Designing a nanobody against an Actinomycetes YlxR domain-containing protein

Target, the YlxR domain-containing protein: MRFVAIESSPDQFTAVPDPARKRPGRGAHLHPDPACLVLAERKRAFGRALRLTGVFDSGPLAEVIAAVGTSQ

Starting nanobody, numbered sequentially along the chain: QVQLVESGGGLVQAGGSLRLSCAASGSISSDDDMGWYRQAPGKQRELVAVILFFDLTSYADSVEGRSTISSDNAKNTVYLQLSSLKPEDTAVYYCNAKIIYDDNGESYDEYWGQGTQVTVSS

Structure prediction before any mutation:
């Protein structure tokens, strides 16, 4: 799952899905699995992968991952 | 203690492809960061690709769409597949590992390989 960081305020970012590559900014790819998301948050991997310093809100990714996991 | 050994570099025609390999020895785990950097003469070393645990990957804009980073954990090896090579891709390519000590990723030891030369002729 491709995503980008959107800067909401100085040093505050939201990780949003961008499968169509329509959003500006550096992208990263995360396996769409709740365990992968939890580890990425705990290891602070978003900033390391994207080379950004700040706090990341991964709520939008969690919502998409939850929807995928319940989709039949 | 970690040692990194790169291979797969060489001379290639523009439009060609290469696969670089980085064999790691020592204590590397899936929790550690691995990556590829490059440095052309007279330029700063720049990130090419990074792979974190569970295949979290990111690429420099200059190579996105033309490169793939991957890992084979059974062999402790990370690969960089380069395609559609251009003369401006000519550089020494370095493997990098960050061995993460804390849960924040702020404390780490960093290791570099010796580098492998990639030369792309037009």
């Amino acid at each position: 799952m491709r995503f980008v960081a959107i800067e909401s305020s100085p040093d505050q970012f939201t990780a949003v899905p961008d499968p169509a590559r329509k959003r500006p900014g550096r992208g990263a790819h995360l396996h769409p699995d709740p365990a992968c998301l939890v580890l990425a948050e705990r290891k602070r991997a978003f900033g390391r992968a994207l080379r950004l310093t700040g706090v990341f809100d991964s709520g939008p990714l969690a919502e998409v991952i939850a929807a995928v996991g319940t989709s039949q | 203690q970690v040692q990194l050994v790169e291979s797969g570099g060489g001379l290639v025609q523009a439009g060609g492809s290469l696969r670089l390999s980085c064999a790691a020895s020592g204590s590397i785990s899936s929790d550690d960061d691995m990556g590829w950097y490059r440095q052309a003469p007279g330029k700063q070393r720049e990130l090419v690709a990074v792979i974190l645990f569970f295949d979290l990957t990111s690429y420099a804009d200059s190579v996105e769409g033309r490169s793939t980073i991957s890992s084979d954990n059974a062999k402790n090896t990370v690969y960089l597949q380069l395609s559609s090579l251009k003369p401006e891709d000519t550089a020494v390519y370095y493997c990098n590992a960050k061995i993460i000590y804390d849960d924040n990723g702020e404390s780490y030891d960093e290791y570099w390989g010796q580098g492998t030369q990639v030369t792309v002729s037009s």

All structures and binding effects here are computed estimates, untested by experiment.

1. Q: What does Thr57Ala, in the binder's CDR2 loop, do to the starting design?
A: It is predicted to impair binding, so the starting design remains the parent, the best so far. Thr57 forms a backbone hydrogen bond with target His29, whereas the alanine variant cannot be placed reliably. Alanine could make that bond too, so threonine's branched side chain may help by keeping the backbone extended.

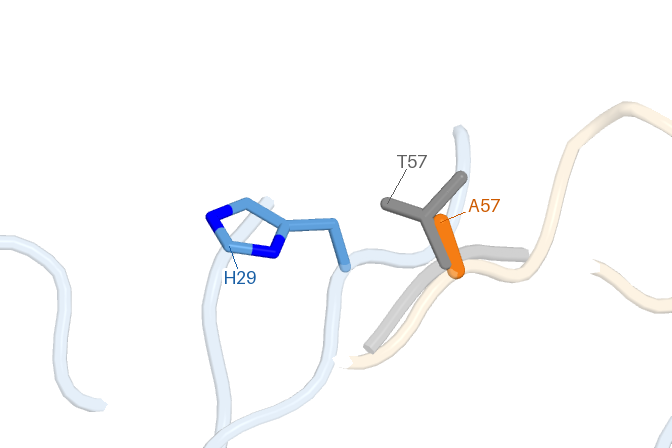
Thr57Ala beside target His29, with the old side chain gray, the new one orange and the target blue. Dashes in these pictures mark polar contacts in a single prediction; the discussion ignores those that don't recur across predictions.

2. Q: How does Tyr59Trp in CDR2 fare?
A: The modelled interface improves, making this the new parent. Tyr59 has no consistent partner, but Trp59 lies against target Gly27, Ala28 and His29 and forms a backbone hydrogen bond with Gly27. Its broader ring probably helps hold the two backbones together.

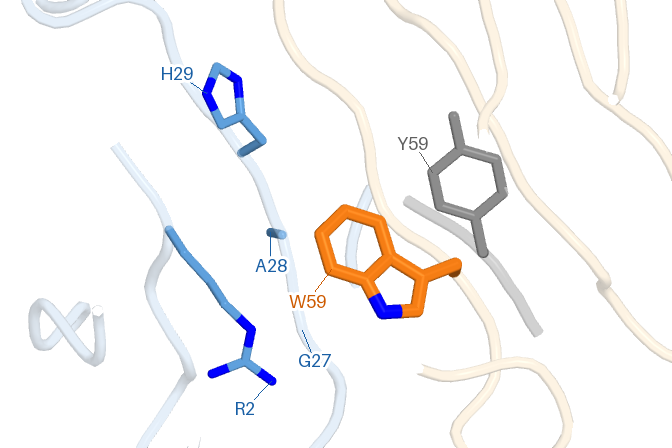
Tyr59Trp with target Arg2, Gly27, Ala28 and His29.

3. Q: What happens when Phe54Ala removes a ring from CDR2?
A: The edit is predicted to be tolerated, without gain, and is not kept. Although Phe54 touches target Cys36 and Leu39 in the starting design, it has no stable contact in this parent, and neither does alanine.

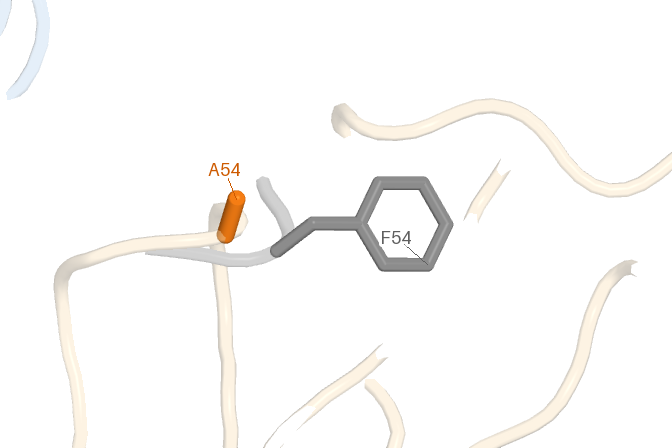
Phe54Ala, with no target residue near enough to draw.

4. Q: Does Gly105Gln in CDR3 make a difference?
A: Predicted binding is essentially unchanged, and the parent stays. Gly105 only grazes target Arg48, while glutamine hydrogen-bonds to it and to the backbone of target Lys43. Contacts also shift around binder positions 54 and 55. The added bonds bring no evident net benefit.

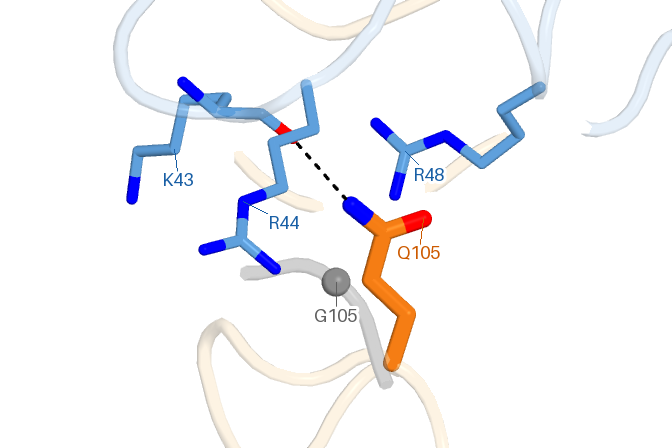
Gly105Gln with target Lys43, Arg44 and Arg48.

5. Q: What if Phe53Pro in CDR2 joins Phe54Ala and Gly105Gln?
A: The trio comes out far ahead in the prediction and becomes the parent. Pro53 keeps contact with target Lys43 but gives up Ala45, Ala54 settles against target Cys36, Leu39 and Ala40, and Gln105 meets target Arg44. Proline may reshape the loop so that alanine fits against the helix, but this round cannot credit any single edit.

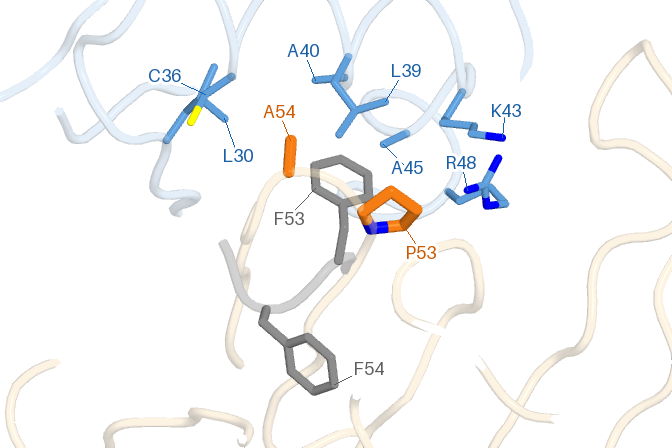
Phe53Pro and Phe54Ala with target residues including Cys36, Leu39, Ala40 and Lys43.

6. Q: What comes of Asp33Tyr in CDR1 with Ala54Asp and Asp55Ser in CDR2?
A: The set is predicted to be severely damaging and is discarded. No reliable binding arrangement emerges. Tyrosine cannot replace Asp33's salt bridge to target Arg48, and Asp54 puts charge where alanine meets a nonpolar patch. Either could matter, as could changing Asp55, though it only brushes target His29 and His31.

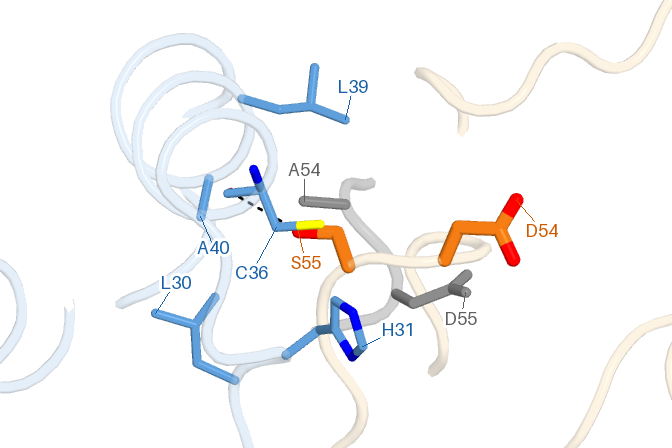
Asp55Ser and Ala54Asp near target His31, Cys36, Leu39 and Ala40.

7. Q: How does Ser58Phe in CDR2 compare with the parent?
A: By the model, it is far less likely to bind, so serine stays. Ser58 hydrogen-bonds to the backbone of target Gly27 and nestles against target Ala28 and Ala49. The variant has no dependable placement, plausibly because phenylalanine lacks the hydroxyl and needs much more room.

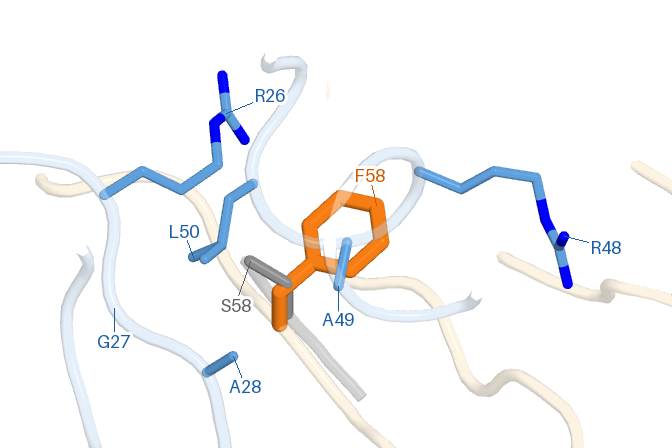
Ser58Phe among target residues including Gly27, Ala28 and Ala49.

8. Q: What follows from Asp31Lys and Asp33Pro in CDR1, plus Val50Leu in CDR2?
A: The modelled interface deteriorates sharply, and none is kept. The aspartates' salt bridges to target Lys43 and Arg48 vanish, and Lys31 puts a positive charge beside that lysine. Leu50, like valine, only skims the target, while binder Ser58 loses its hydrogen bond. Lost charge pairing is a likely cause, though the edits are not separated.

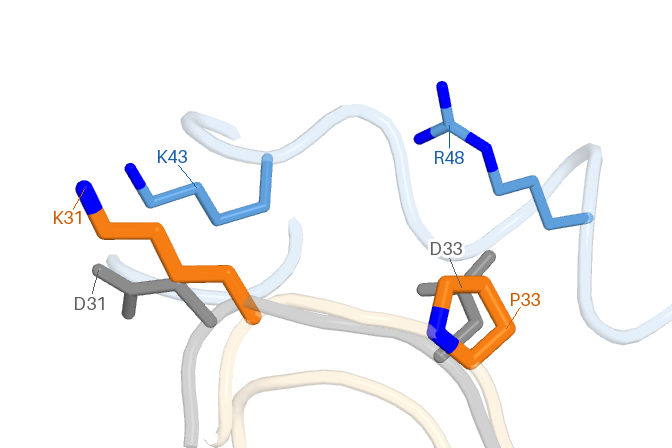
Asp31Lys and Asp33Pro with target Lys43 and Arg48.

9. Q: What does shortening a CDR2 side chain with Leu52Val do?
A: It is predicted to improve binding and enters the parent. Valine touches the same target residues as leucine: Ala45, Arg48 and Ala49. Elsewhere, binder Asp31 gains a backbone hydrogen bond to target Arg48, binder Tyr37 bonds to target Arg51, and binder Val50 meets target Ala49, although Asp31 and Asp33 lose some packing. The smaller residue may let its neighbours settle more favorably.

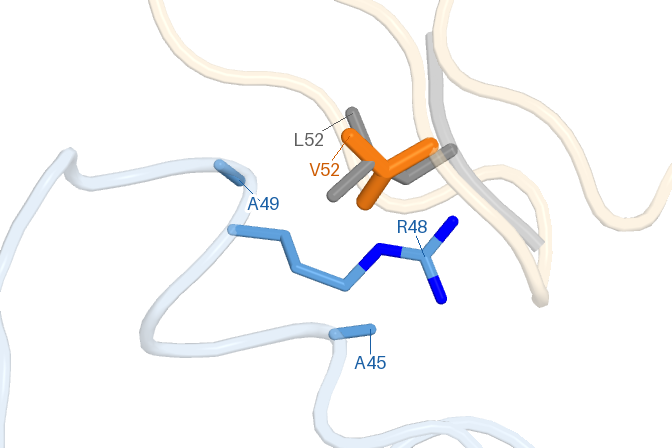
Leu52Val with target Ala45, Arg48 and Ala49.

10. Q: How do Thr57Asn and Ser58Thr in CDR2 fare alongside Asp103Ser in CDR3?
A: They fall far behind in the prediction, and the parent stands. The model finds no convincing complex. Asp103 scarcely reaches target Arg44, so suspicion falls on positions 57 and 58, which hydrogen-bond to target His29 and Gly27 in the parent, but neither edit is isolated.

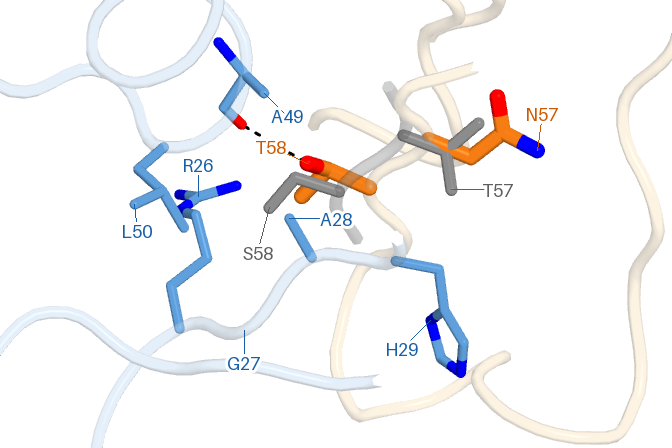
Ser58Thr and Thr57Asn near target Gly27, Ala28, His29 and Ala49.

11. Q: What is the effect of Leu56Met, Thr57Ser and Trp59Leu, all in CDR2?
A: Together they are predicted to impair binding greatly and are dropped. Met56 keeps leucine's partners, and Ser57 keeps the backbone bond to target His29. Leu59, however, loses tryptophan's hold on target Arg2 and Gly27 through His29. That seems the likeliest cause, although binder Tyr37 and Ala54 each lose a contact too.

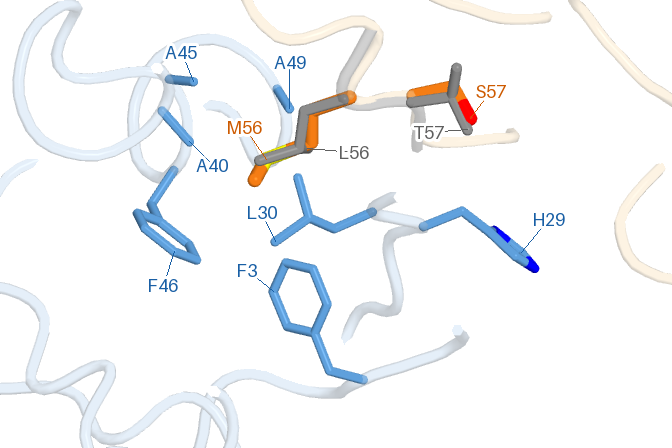
Leu56Met and Thr57Ser near target Phe3, His29, Leu30 and Phe46.

12. Q: What happens with an aromatic edit in each CDR: Asp31Tyr, Ser58Tyr and Asp103Trp?
A: Binding becomes far less likely, by the model, and the parent is retained. The variant cannot be positioned with confidence. Tyr31 lacks the charge that pairs with target Lys43, and Tyr58 may crowd serine's site, as suspected for phenylalanine. The part played by Trp103 is unclear.

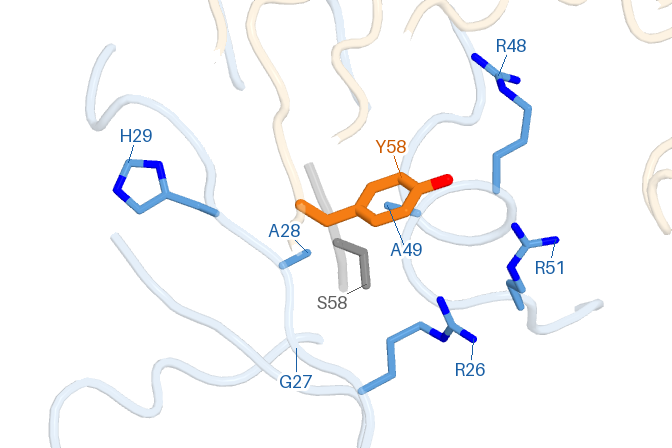
Ser58Tyr among target residues including Gly27, Ala28 and Ala49.

13. Q: Where does Leu56Phe in CDR2 leave the design?
A: It comes out behind in the prediction, so leucine remains. Both side chains contact target Phe3, Leu30, Ala45, Phe46 and Ala49, and phenylalanine adds Ala28. The contacts alone do not explain the decline; perhaps the rigid ring fits this hydrophobic pocket less comfortably.

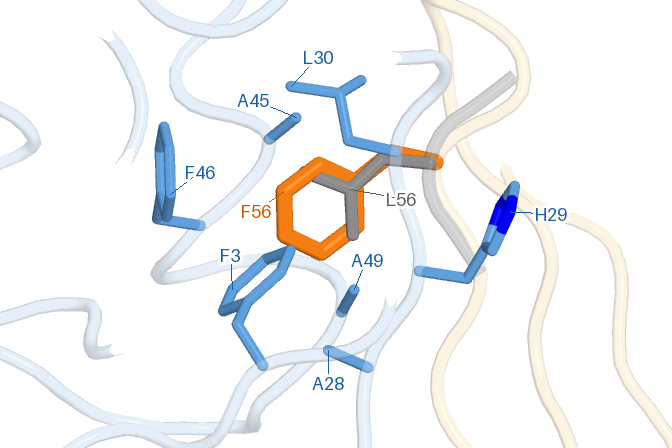
Leu56Phe with target residues including Phe3, Ala28, Leu30 and Phe46.

14. Q: Does adding a negative charge to CDR3 with Ser107Asp matter?
A: The prediction stays about level, and the edit is not adopted. Neither residue engages the target consistently, so the charge probably lacks a partner. Binder Asp33 regains packing against target Arg48 without clear benefit.

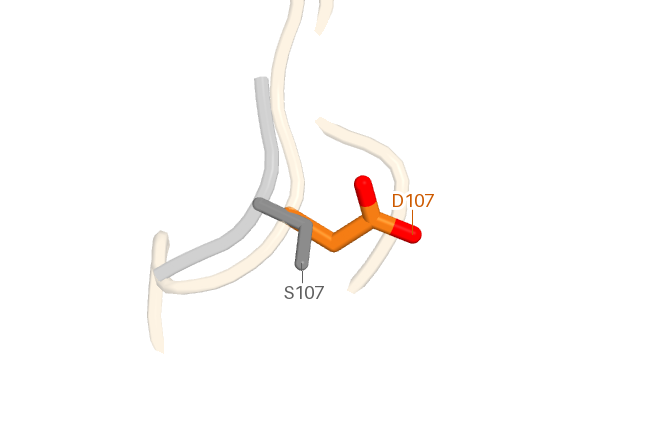
Ser107Asp, with no target residue near enough to draw.

15. Q: What about reversing a CDR2 charge with Asp55Arg?
A: It is predicted to be tolerated but no better, leaving the parent unchanged. Aspartate lightly touches target His29 and His31, while arginine rests against His31. Charge at this position appears to matter little.

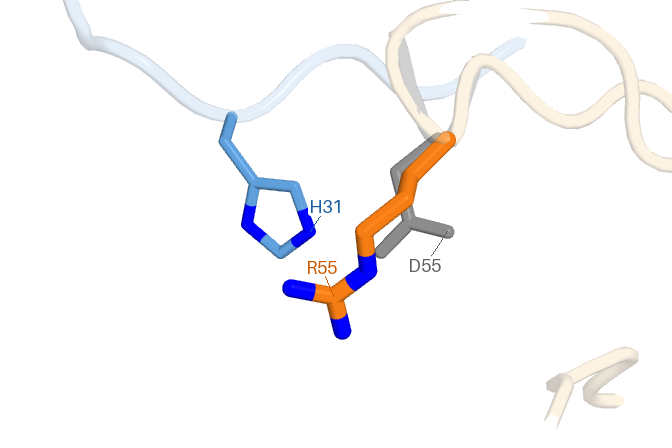
Asp55Arg beside target His31.

16. Q: What does restoring a CDR2 ring with Ala54Phe do?
A: The modelled interface deteriorates badly, so alanine stays. Phenylalanine keeps target Leu39 but trades Cys36 and Ala40 for Lys43. Binder Pro53 loses that lysine, and binder Ser58 loses its bond to target Gly27. The opposite edit is neutral in round 3, suggesting that size matters once the surrounding loop has changed.

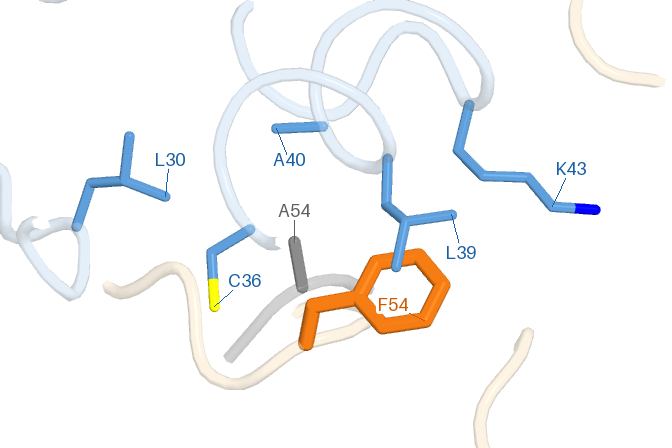
Ala54Phe with target Leu30, Cys36, Leu39, Ala40 and Lys43.

17. Q: How does the design respond to Pro53Asn in CDR2?
A: The edit is predicted to be highly damaging and is not kept. Asparagine retains target Lys43 and swaps Arg48 for Leu39. Binder Ala54 loses target Cys36 and Leu39, and binder Asp31 loses its hydrogen bond to target Arg48. Despite new contacts elsewhere, the loop seems to need proline's constrained backbone to seat Ala54.

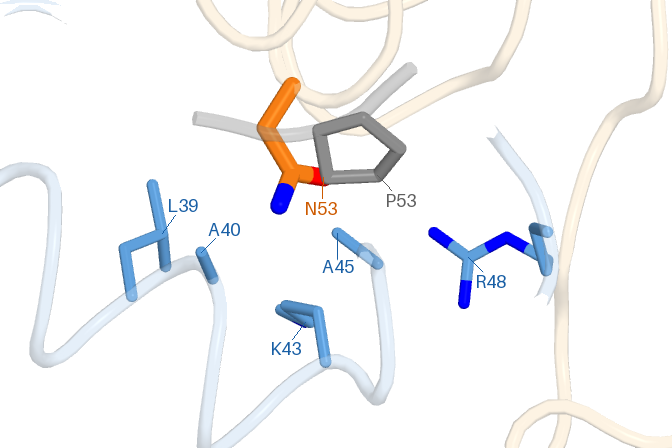
Pro53Asn with target Leu39, Ala40, Lys43, Ala45 and Arg48.

The best design overall comes from round 9. It carries Leu52Val, Phe53Pro, Phe54Ala, Tyr59Trp and Gly105Gln, and finishes far ahead of the start in the prediction, with a confidently modelled interface.

Final nanobody: QVQLVESGGGLVQAGGSLRLSCAASGSISSDDDMGWYRQAPGKQRELVAVIVPADLTSWADSVEGRSTISSDNAKNTVYLQLSSLKPEDTAVYYCNAKIIYDDNQESYDEYWGQGTQVTVSS

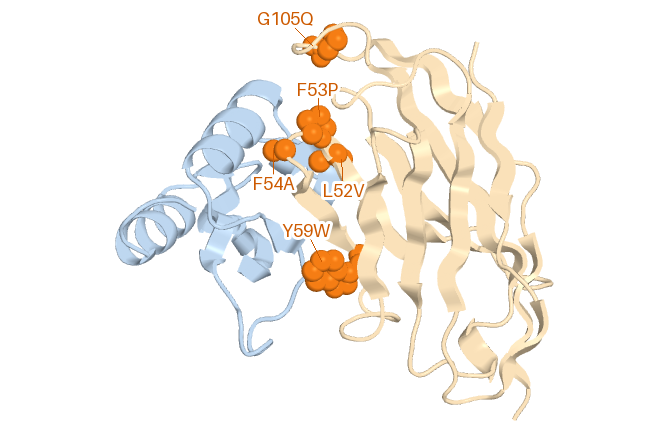
The final complex, with the target pale blue, the binder pale orange and side chains that differ from the start as orange spheres.

The predictions favor a binder whose CDR2 carries the interface. Compact Val52, Pro53 and Ala54 suit the target's helical surface, and Leu56 fills its hydrophobic pocket. Along target Gly27 to His29, the preferred binder residues are a branched Thr57, a small hydrogen-bonding Ser58 and a broad aromatic Trp59.

Around this core, the models favor acidic side chains with specific partners: binder Asp31 with target Lys43, Asp33 with target Arg48, and framework Glu64 with target Arg2 and Arg21. Binder positions 55, 105 and 107 appear more permissive, on limited evidence.

The predictions argue against phenylalanine at binder positions 56 and 58, or at 54 in the final loop, and against alanine at 57 or asparagine at 53. Combined edits also caution against removing the CDR1 salt bridges or the ring at position 59. Close fit appears to count for more than extra contacts.